User: How does a nanobody grip a site where a strand's backbone needs hydrogen-bond partners and hydrophobic side chains lie among charged ones? The target is a bacterial DUF2007 domain-containing protein.

Target: MDEKLVTISTHGTIMDAEIEKSLLESEGIEGFIRNLFANALYPGLLGEVELQVREEDVEKALVALGR

Starting nanobody: QVQLQESGGGLVQAGGSLRLSCAASGNISSILGTGWYRQAPGKERELVASIWKSGLTFYADSVKGRFTISRDNAKNTVYLQMNSLKPEDTAVYYCAALVLHDTGGELYVSEDLQYWGQGTQVTVSS

Predicted complex (target, then binder):
Amino acid sequence: MDEKLVTISTHGTIMDAEIEKSLLESEGIEGFIRNLFANALYPGLLGEVELQVREEDVEKALVALGR
Amino acid sequence: QVQLQESGGGLVQAGGSLRLSCAASGNISSILGTGWYRQAPGKERELVASIWKSGLTFYADSVKGRFTISRDNAKNTVYLQMNSLKPEDTAVYYCAALVLHDTGGELYVSEDLQYWGQGTQVTVSS
């Protein structure tokens, strides 16, 4: 399985990322959320929430998002 | 590093046609997709059409059926054929290239990091 993930957008909140993820999934595209804040060694440091898709889905995802 | 040069803008009467060209140079193999955007005075920039490396295309509802995006890979040029032009199509048209970035194995795209041309004016008179 040569699955690579590509970050297609970043968000200031998980809610904004979930909205975009829901749009992708309504079009049959699986989205993956990575919360860089949740992975930080210093929990008080704010990170960005990333929305990722598989590399083969990048173009379809961007088109689905009107981009 | 990608450089984009637009051409083909001008003044045209309503109902007329123009073809815009966006010639790319530099690291063109990194381009994932090319889009045409437009910005009229006092309005926000809007995506008009895009064409992706796979051949996928997108059109804004306001231009569907009138505009056609295409690509000539031998010339590294993307075209926007604009037919049935209306005064509300008056704007500066920009091409932009979205590249796939790879930083230490982290793959990403970002609209904020697109490469942009200088723009070409399209004016449609009534």
């Amino acid at each position: 399985m040569d699955e690579k993930l590509v970050t297609i957008s970043t968000h200031g909140t998980i809610m904004d990322a979930e909205i975009e993820k829901s749009l992708l999934e309504s079009e049959g595209i699986e989205g993956f959320i990575r919360n860089l804040f949740a992975n930080a060694l210093y929990p008080g440091l704010l990170g960005e929430v990333e929305l990722q898709v598989r590399e083969e889905d990048v173009e379809k995802a961007l088109v689905a998002l009107g981009r | 590093q990608v450089q984009l040069q637009e051409s083909g803008g001008g003044l045209v009467q309503a109902g007329g046609s123009l073809r815009l060209s966006c010639a790319a140079s530099g690291n063109i193999s990194s381009i994932l997709g090319t889009g045409w955007y437009r910005q009229a005075p006092g309005k926000e920039r809007e995506l008009v059409a895009s064409i992706w490396k796979s051949g996928l295309t997108f059109y804004a509802d306001s231009v569907k059926g009138r505009f056609t995006i295409s690509r000539d890979n031998a010339k590294n040029t993307v075209y926007l054929q604009m037919n049935s032009l209306k005064p509300e199509d008056t704007a500066v048209y920009y091409c932009a290239a979205l590249v796939l970035h790879d930083t230490g194995g982290e793959l990403y795209v970002s609209e904020d990091l697109q490469y942009w041309g200088q723009g070409t004016q399209v004016t449609v008179s009534s």

Expert: It has to combine polar pairing with nonpolar packing. All structures and outcomes here are computed, so experiments might disagree. Numbering is sequential along each chain, not by an antibody scheme.

Initially, the binder's CDR3 residues L107 and V109 pair backbone to backbone with target T7, while W52 in CDR2 rests against a target helix. Each variant is built on the best design so far, the template, and compared with it.

User: Is the W52G, T57P variant a poorer binder than the template, or a stronger one?

Expert: A far poorer one, by prediction. In CDR2, W52 covers target E59, L62 and V63, while T57 only grazes V63. The variant cannot be placed reliably. Glycine removes a broad ring and proline restricts the backbone, so either could be responsible.

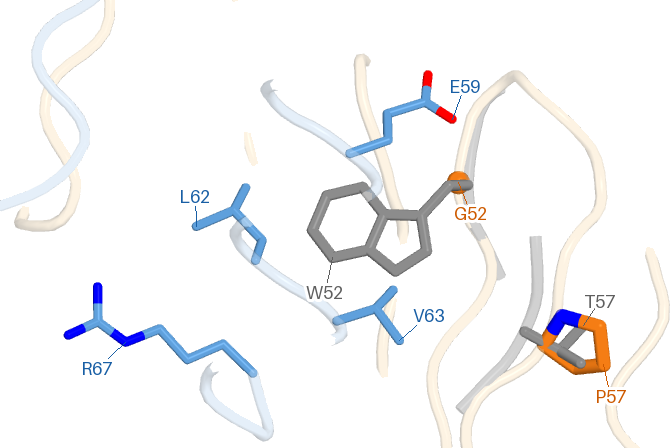
W52G and T57P overlaid on the earlier pose, with old side chains gray, new ones orange, and target E59, L62, V63 and R67 blue. Only one of the repeated predictions is pictured each time, with dashes for its possible hydrogen bonds; the discussion ignores those that don't recur across predictions.

User: Which direction does binding move with E106Y and S110N?

Expert: Upward in the prediction, and this variant becomes the template. In CDR3, E106 forms a salt bridge with target R34 but sits near the like charge of target E50. Y106 instead lies against E50 and hydrogen-bonds to it and to target T7, plausibly replacing repulsion with attraction. Binder position 110 makes no lasting contact either way, though its effect is not isolated.

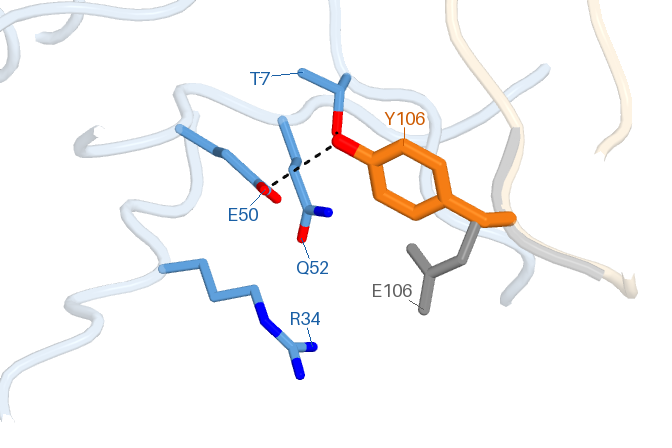
E106Y beside target T7, R34, E50 and Q52.

User: Is the W52H, V109F variant worth pursuing for binding?

Expert: No, it is predicted to bind much worse, with no dependable pose. Histidine offers the target helix less surface than tryptophan, and phenylalanine may crowd the spot where V109 meets target I8 and L62.

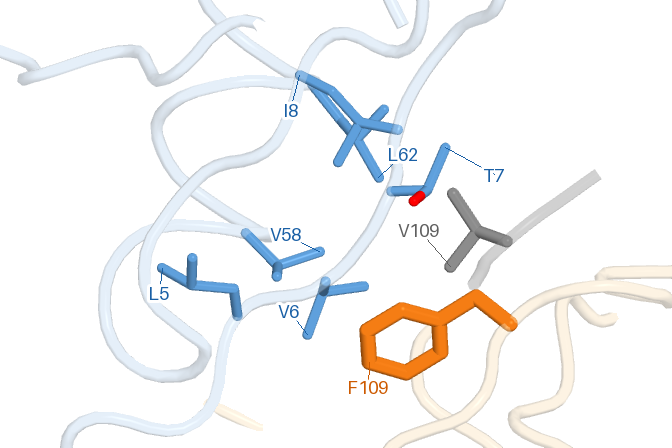
V109F overlaid on the earlier pose, near target T7, I8 and L62.

User: What do L107F and V109A do to affinity?

Expert: They reduce predicted affinity. F107 keeps leucine's contacts with target K4 and V6, and both positions still pair with target T7. Alanine, however, no longer reaches target I8 and L62. The binder's Y106 also loses its hydrogen bonds, and new packing by Y106 and N110 apparently fails to compensate.

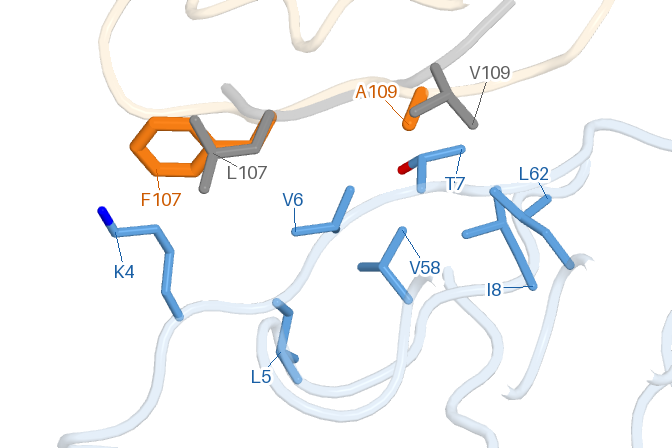
L107F and V109A with target K4, V6, T7, I8 and L62.

User: Do L32R and V109G favour binding or disfavour it?

Expert: They strongly disfavour it in the model, which finds no convincing pose. L32 in CDR1 touches target E59, a possible partner for arginine. But glycine at 109 removes valine's packing and may loosen the paired backbone.

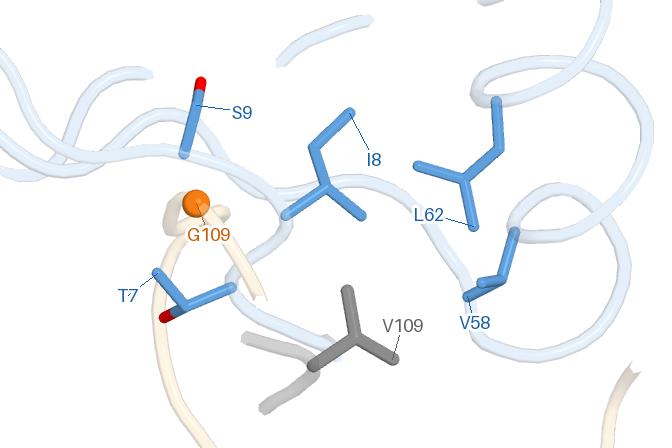
V109G overlaid on the earlier pose, near target T7, I8 and L62.

User: Do Y106R and V109I improve binding, or are they a liability?

Expert: They are a predicted liability. I109 preserves valine's contacts. R106 trades tyrosine's hydrogen bonds for a salt bridge with target E50, but approaches the positive target R34. With opposite charges so close, either charge at 106 probably meets some repulsion. The binder's W52 also loses touch with target V63.

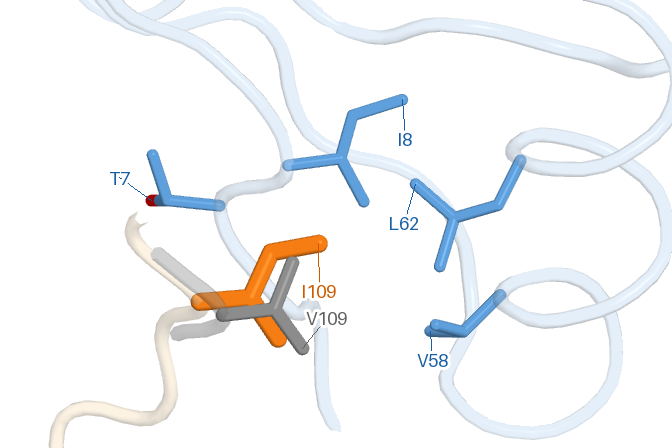
V109I with target T7, I8, V58 and L62.

User: Is the S54L, V109R variant a poorer binder than the template, or a stronger one?

Expert: It is predicted to be much poorer, and its placement is uncertain. S54 in CDR2 hydrogen-bonds to target E59 through both backbone and hydroxyl, and leucine lacks that hydroxyl. Arginine at 109 would bring charge to the nonpolar target I8 and L62.

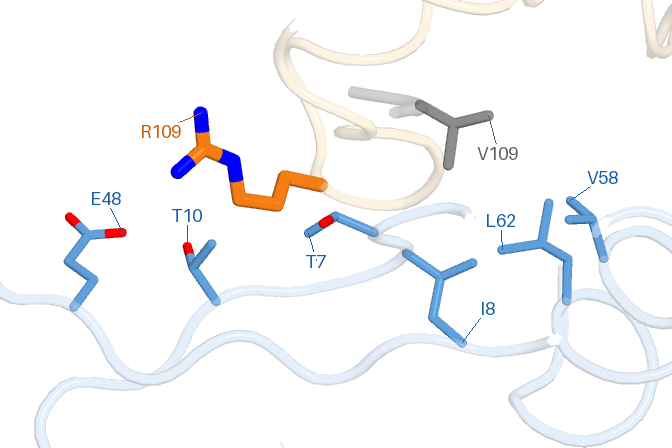
V109R overlaid on the earlier pose, near target T7, I8 and L62.

User: Which way does binding move with W52K and L100W?

Expert: Sharply downward, as modelled, with no trustworthy pose. Lysine probably cannot replace a flat ring against the target helix, and tryptophan may be too bulky where L100 in CDR3 meets target V6.

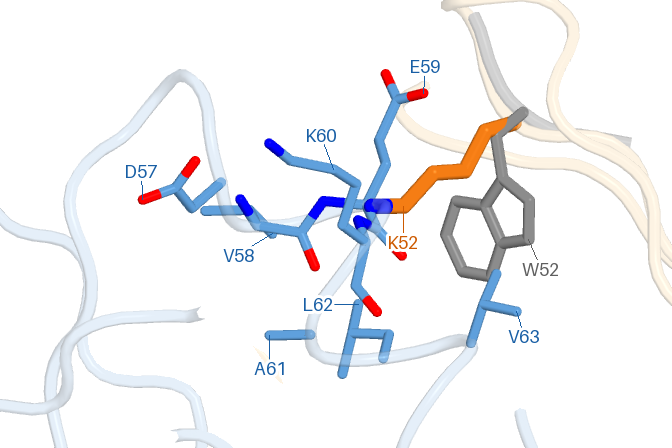
W52K overlaid on the earlier pose, near target E59, L62 and V63.

User: Is the G33R, Y108F variant worth pursuing?

Expert: Yes, it is predicted to bind far better, and it becomes the template. G33 in CDR1 has no stable contact, whereas the long R33 donates a hydrogen bond to the backbone of target R67. F108 in CDR3 rests on target T7 as tyrosine does, minus the hydroxyl. Elsewhere, binder L100 gains contact with target E55, while binder L32 and L56 leave target E59 and binder V109 leaves target L62. The new hydrogen bond is an appealing explanation, but the two changes share the credit.

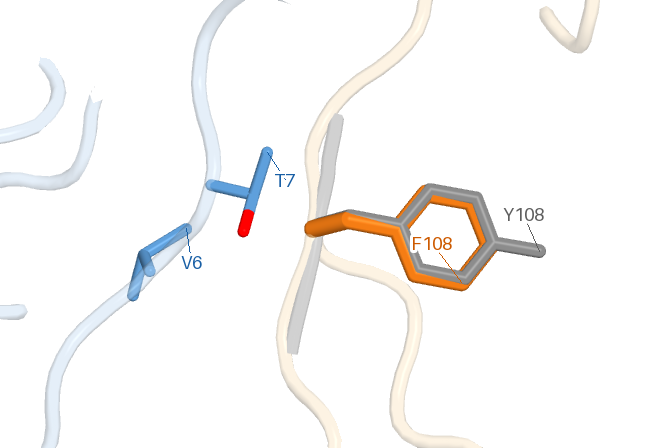
Y108F beside target V6 and T7.

User: What do L100A and F108Y do to affinity?

Expert: They greatly reduce computed affinity. Alanine gives up leucine's packing against target V6 and E55, while Y108 stays on target T7. The lost packing is the visible difference, but the restored hydroxyl may also cost something.

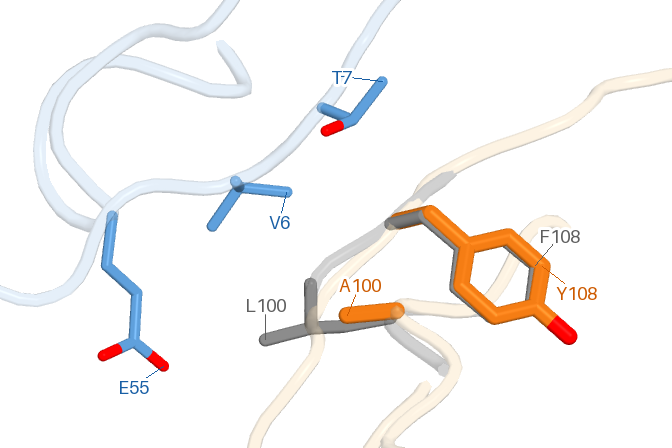
F108Y and L100A with target V6, T7 and E55.

User: Do R33M and S54G favour binding or disfavour it?

Expert: They disfavour it, by prediction. Methionine cannot make arginine's hydrogen bond to target R67, and glycine keeps only the backbone bond to target E59. A salt bridge between binder E111 and target R67 also disappears, so these polar links probably matter collectively.

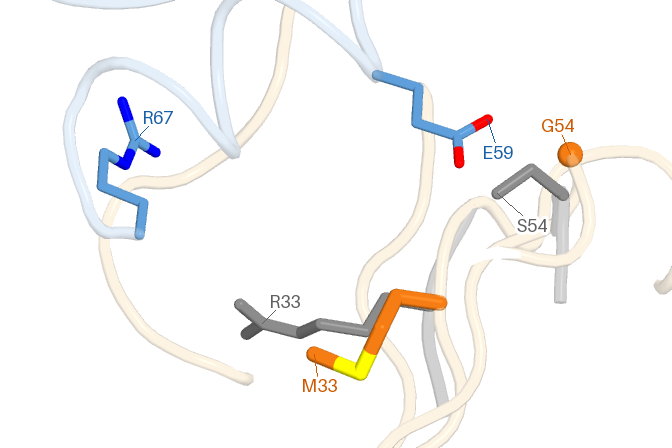
S54G and R33M with target E59 and R67.

User: Do S54K and L107P improve binding, or are they a liability?

Expert: They are a large liability in the model. K54 loses serine's side-chain bond to target E59, though it packs there and bonds to the backbone of target E56. P107 retains leucine's partners, including a backbone bond to target T7. These contacts do not explain so large a drop, although proline generally suits strand pairing poorly.

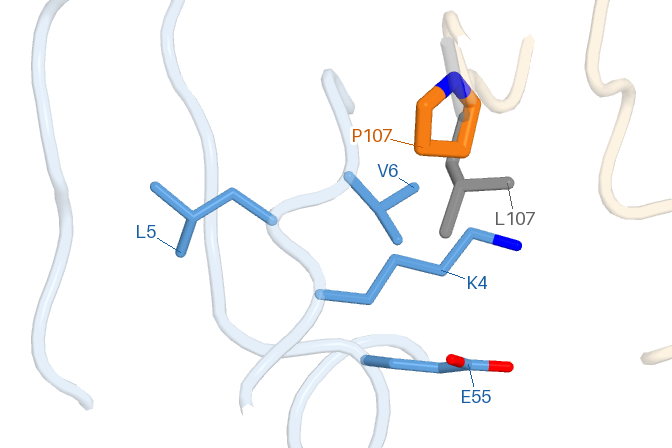
L107P with target K4, L5, V6 and E55.

User: Is the L32M, F108P variant a poorer binder than the template, or a stronger one?

Expert: Far poorer, as computed, with no reliable pose. L32 now only brushes target V58, so methionine seems the milder change. Proline removes the ring lying on target T7 and may distort the backbone between binder positions 107 and 109.

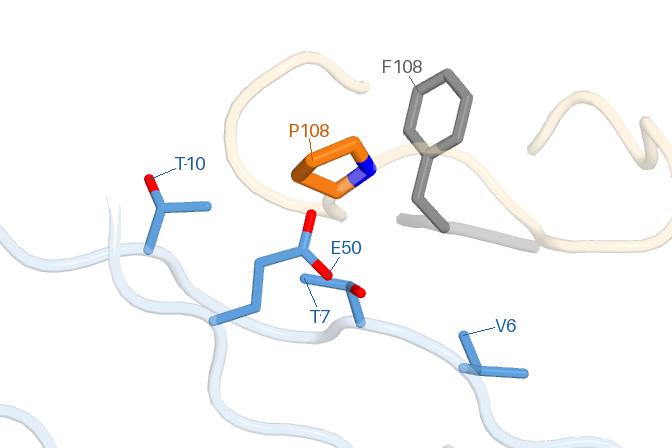
F108P with target V6, T7, T10 and E50.

User: Which direction does binding move with S54D and L107F?

Expert: Steeply downward in the prediction, which settles on no clear pose. Aspartate would put a negative charge beside target E59, and phenylalanine may fit target K4 and V6 less well than leucine.

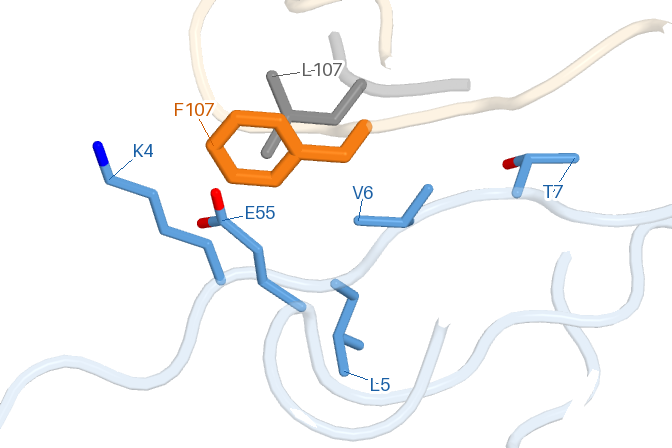
L107F overlaid on the earlier pose, near target K4, V6 and T7.

User: Is the L107Y, V109Y variant worth pursuing?

Expert: No, it is expected to bind much worse. Y107 keeps leucine's contacts, and Y109 adds packing on target I8 and L62 and a hydrogen bond to target R67. Binder E111 loses its salt bridge to that arginine, which may contribute, but the contacts hardly account for the size of the loss.

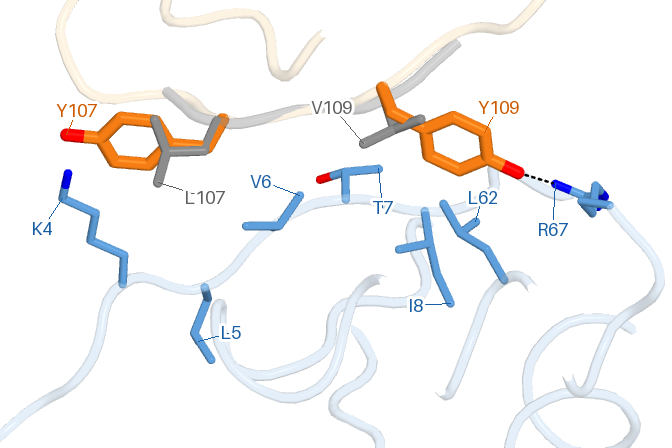
L107Y and V109Y with target K4, V6, I8, L62 and R67.

User: What do S54D and Y106V do to affinity?

Expert: They reduce modelled affinity greatly, and the binder sits differently. Binder D54 leaves target E59 for a salt bridge with target R54, near the like-charged target E56. V106 touches target I14 instead of bonding to target T7 and E50. Disturbing two polar anchors together may be what shifts the pose.

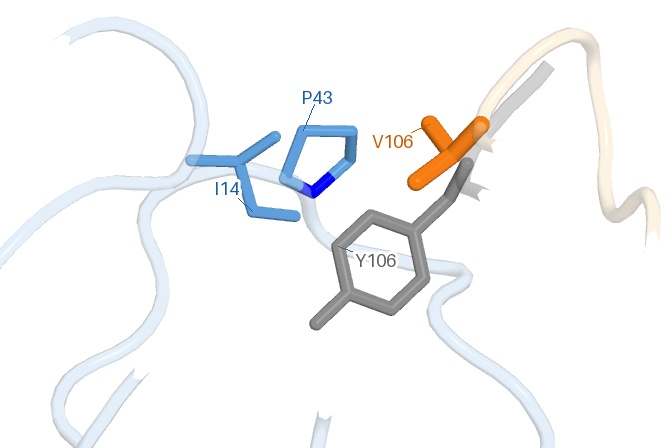
Y106V with the old binder overlaid on the new pose, near target I14 and P43.

User: Do R33Y and L107V favour binding or disfavour it?

Expert: They heavily disfavour predicted binding, leaving no credible pose. Tyrosine may not reproduce arginine's bond to the backbone of target R67, and the shorter valine may cover target K4 and V6 less fully.

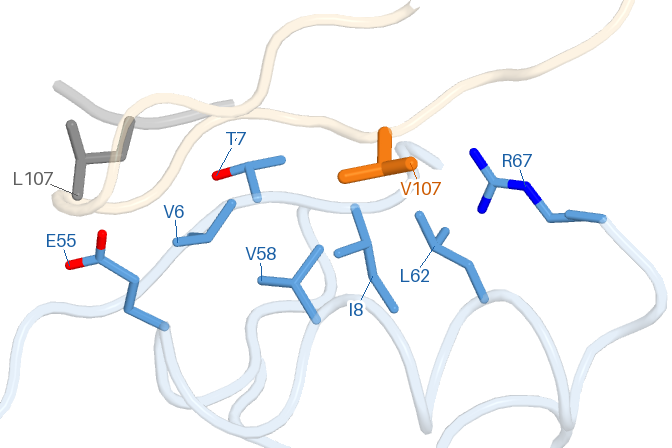
L107V overlaid on the earlier pose, near target V6, T7 and E55.

User: Which design comes out best, and what does this target want?

Expert: The best carries G33R, E106Y, Y108F and S110N, and is predicted to bind far better than the start, with a confidently modelled interface.

Final nanobody: QVQLQESGGGLVQAGGSLRLSCAASGNISSILRTGWYRQAPGKERELVASIWKSGLTFYADSVKGRFTISRDNAKNTVYLQMNSLKPEDTAVYYCAALVLHDTGGYLFVNEDLQYWGQGTQVTVSS

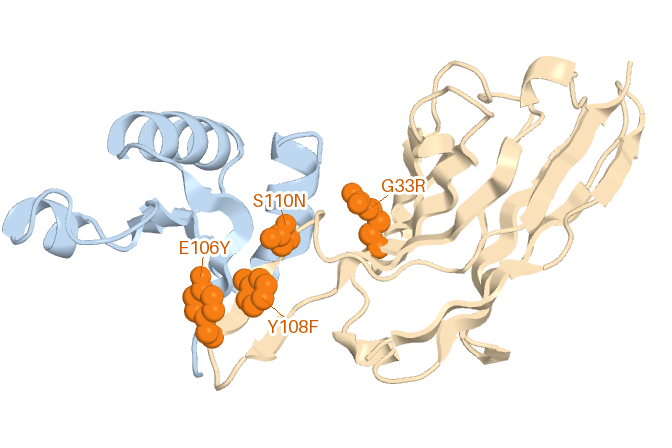
The final complex, with the target pale blue, the binder pale orange and side chains that differ from the start as orange spheres.

Because the changes come in pairs, preferences at single positions are inferences. The predictions favour a CDR3 whose backbone pairs with target T7 through L107 and V109, with F108 between them and L100 against target V6 and E55. Medium-sized aliphatic side chains suit 100, 107 and 109. At 106, they favour neutral, hydrogen-bonding tyrosine beside the target's opposing charges, R34 and E50. They also favour the broad ring of W52 on the target helix, the small hydroxyl of S54 at target E59, and R33 and E111 holding target R67.

They argue against charge at 106, proline in the pairing segment, shrinking or enlarging the aliphatic residues, replacing W52, and giving up the side-chain hydrogen bonds at 33 and 54.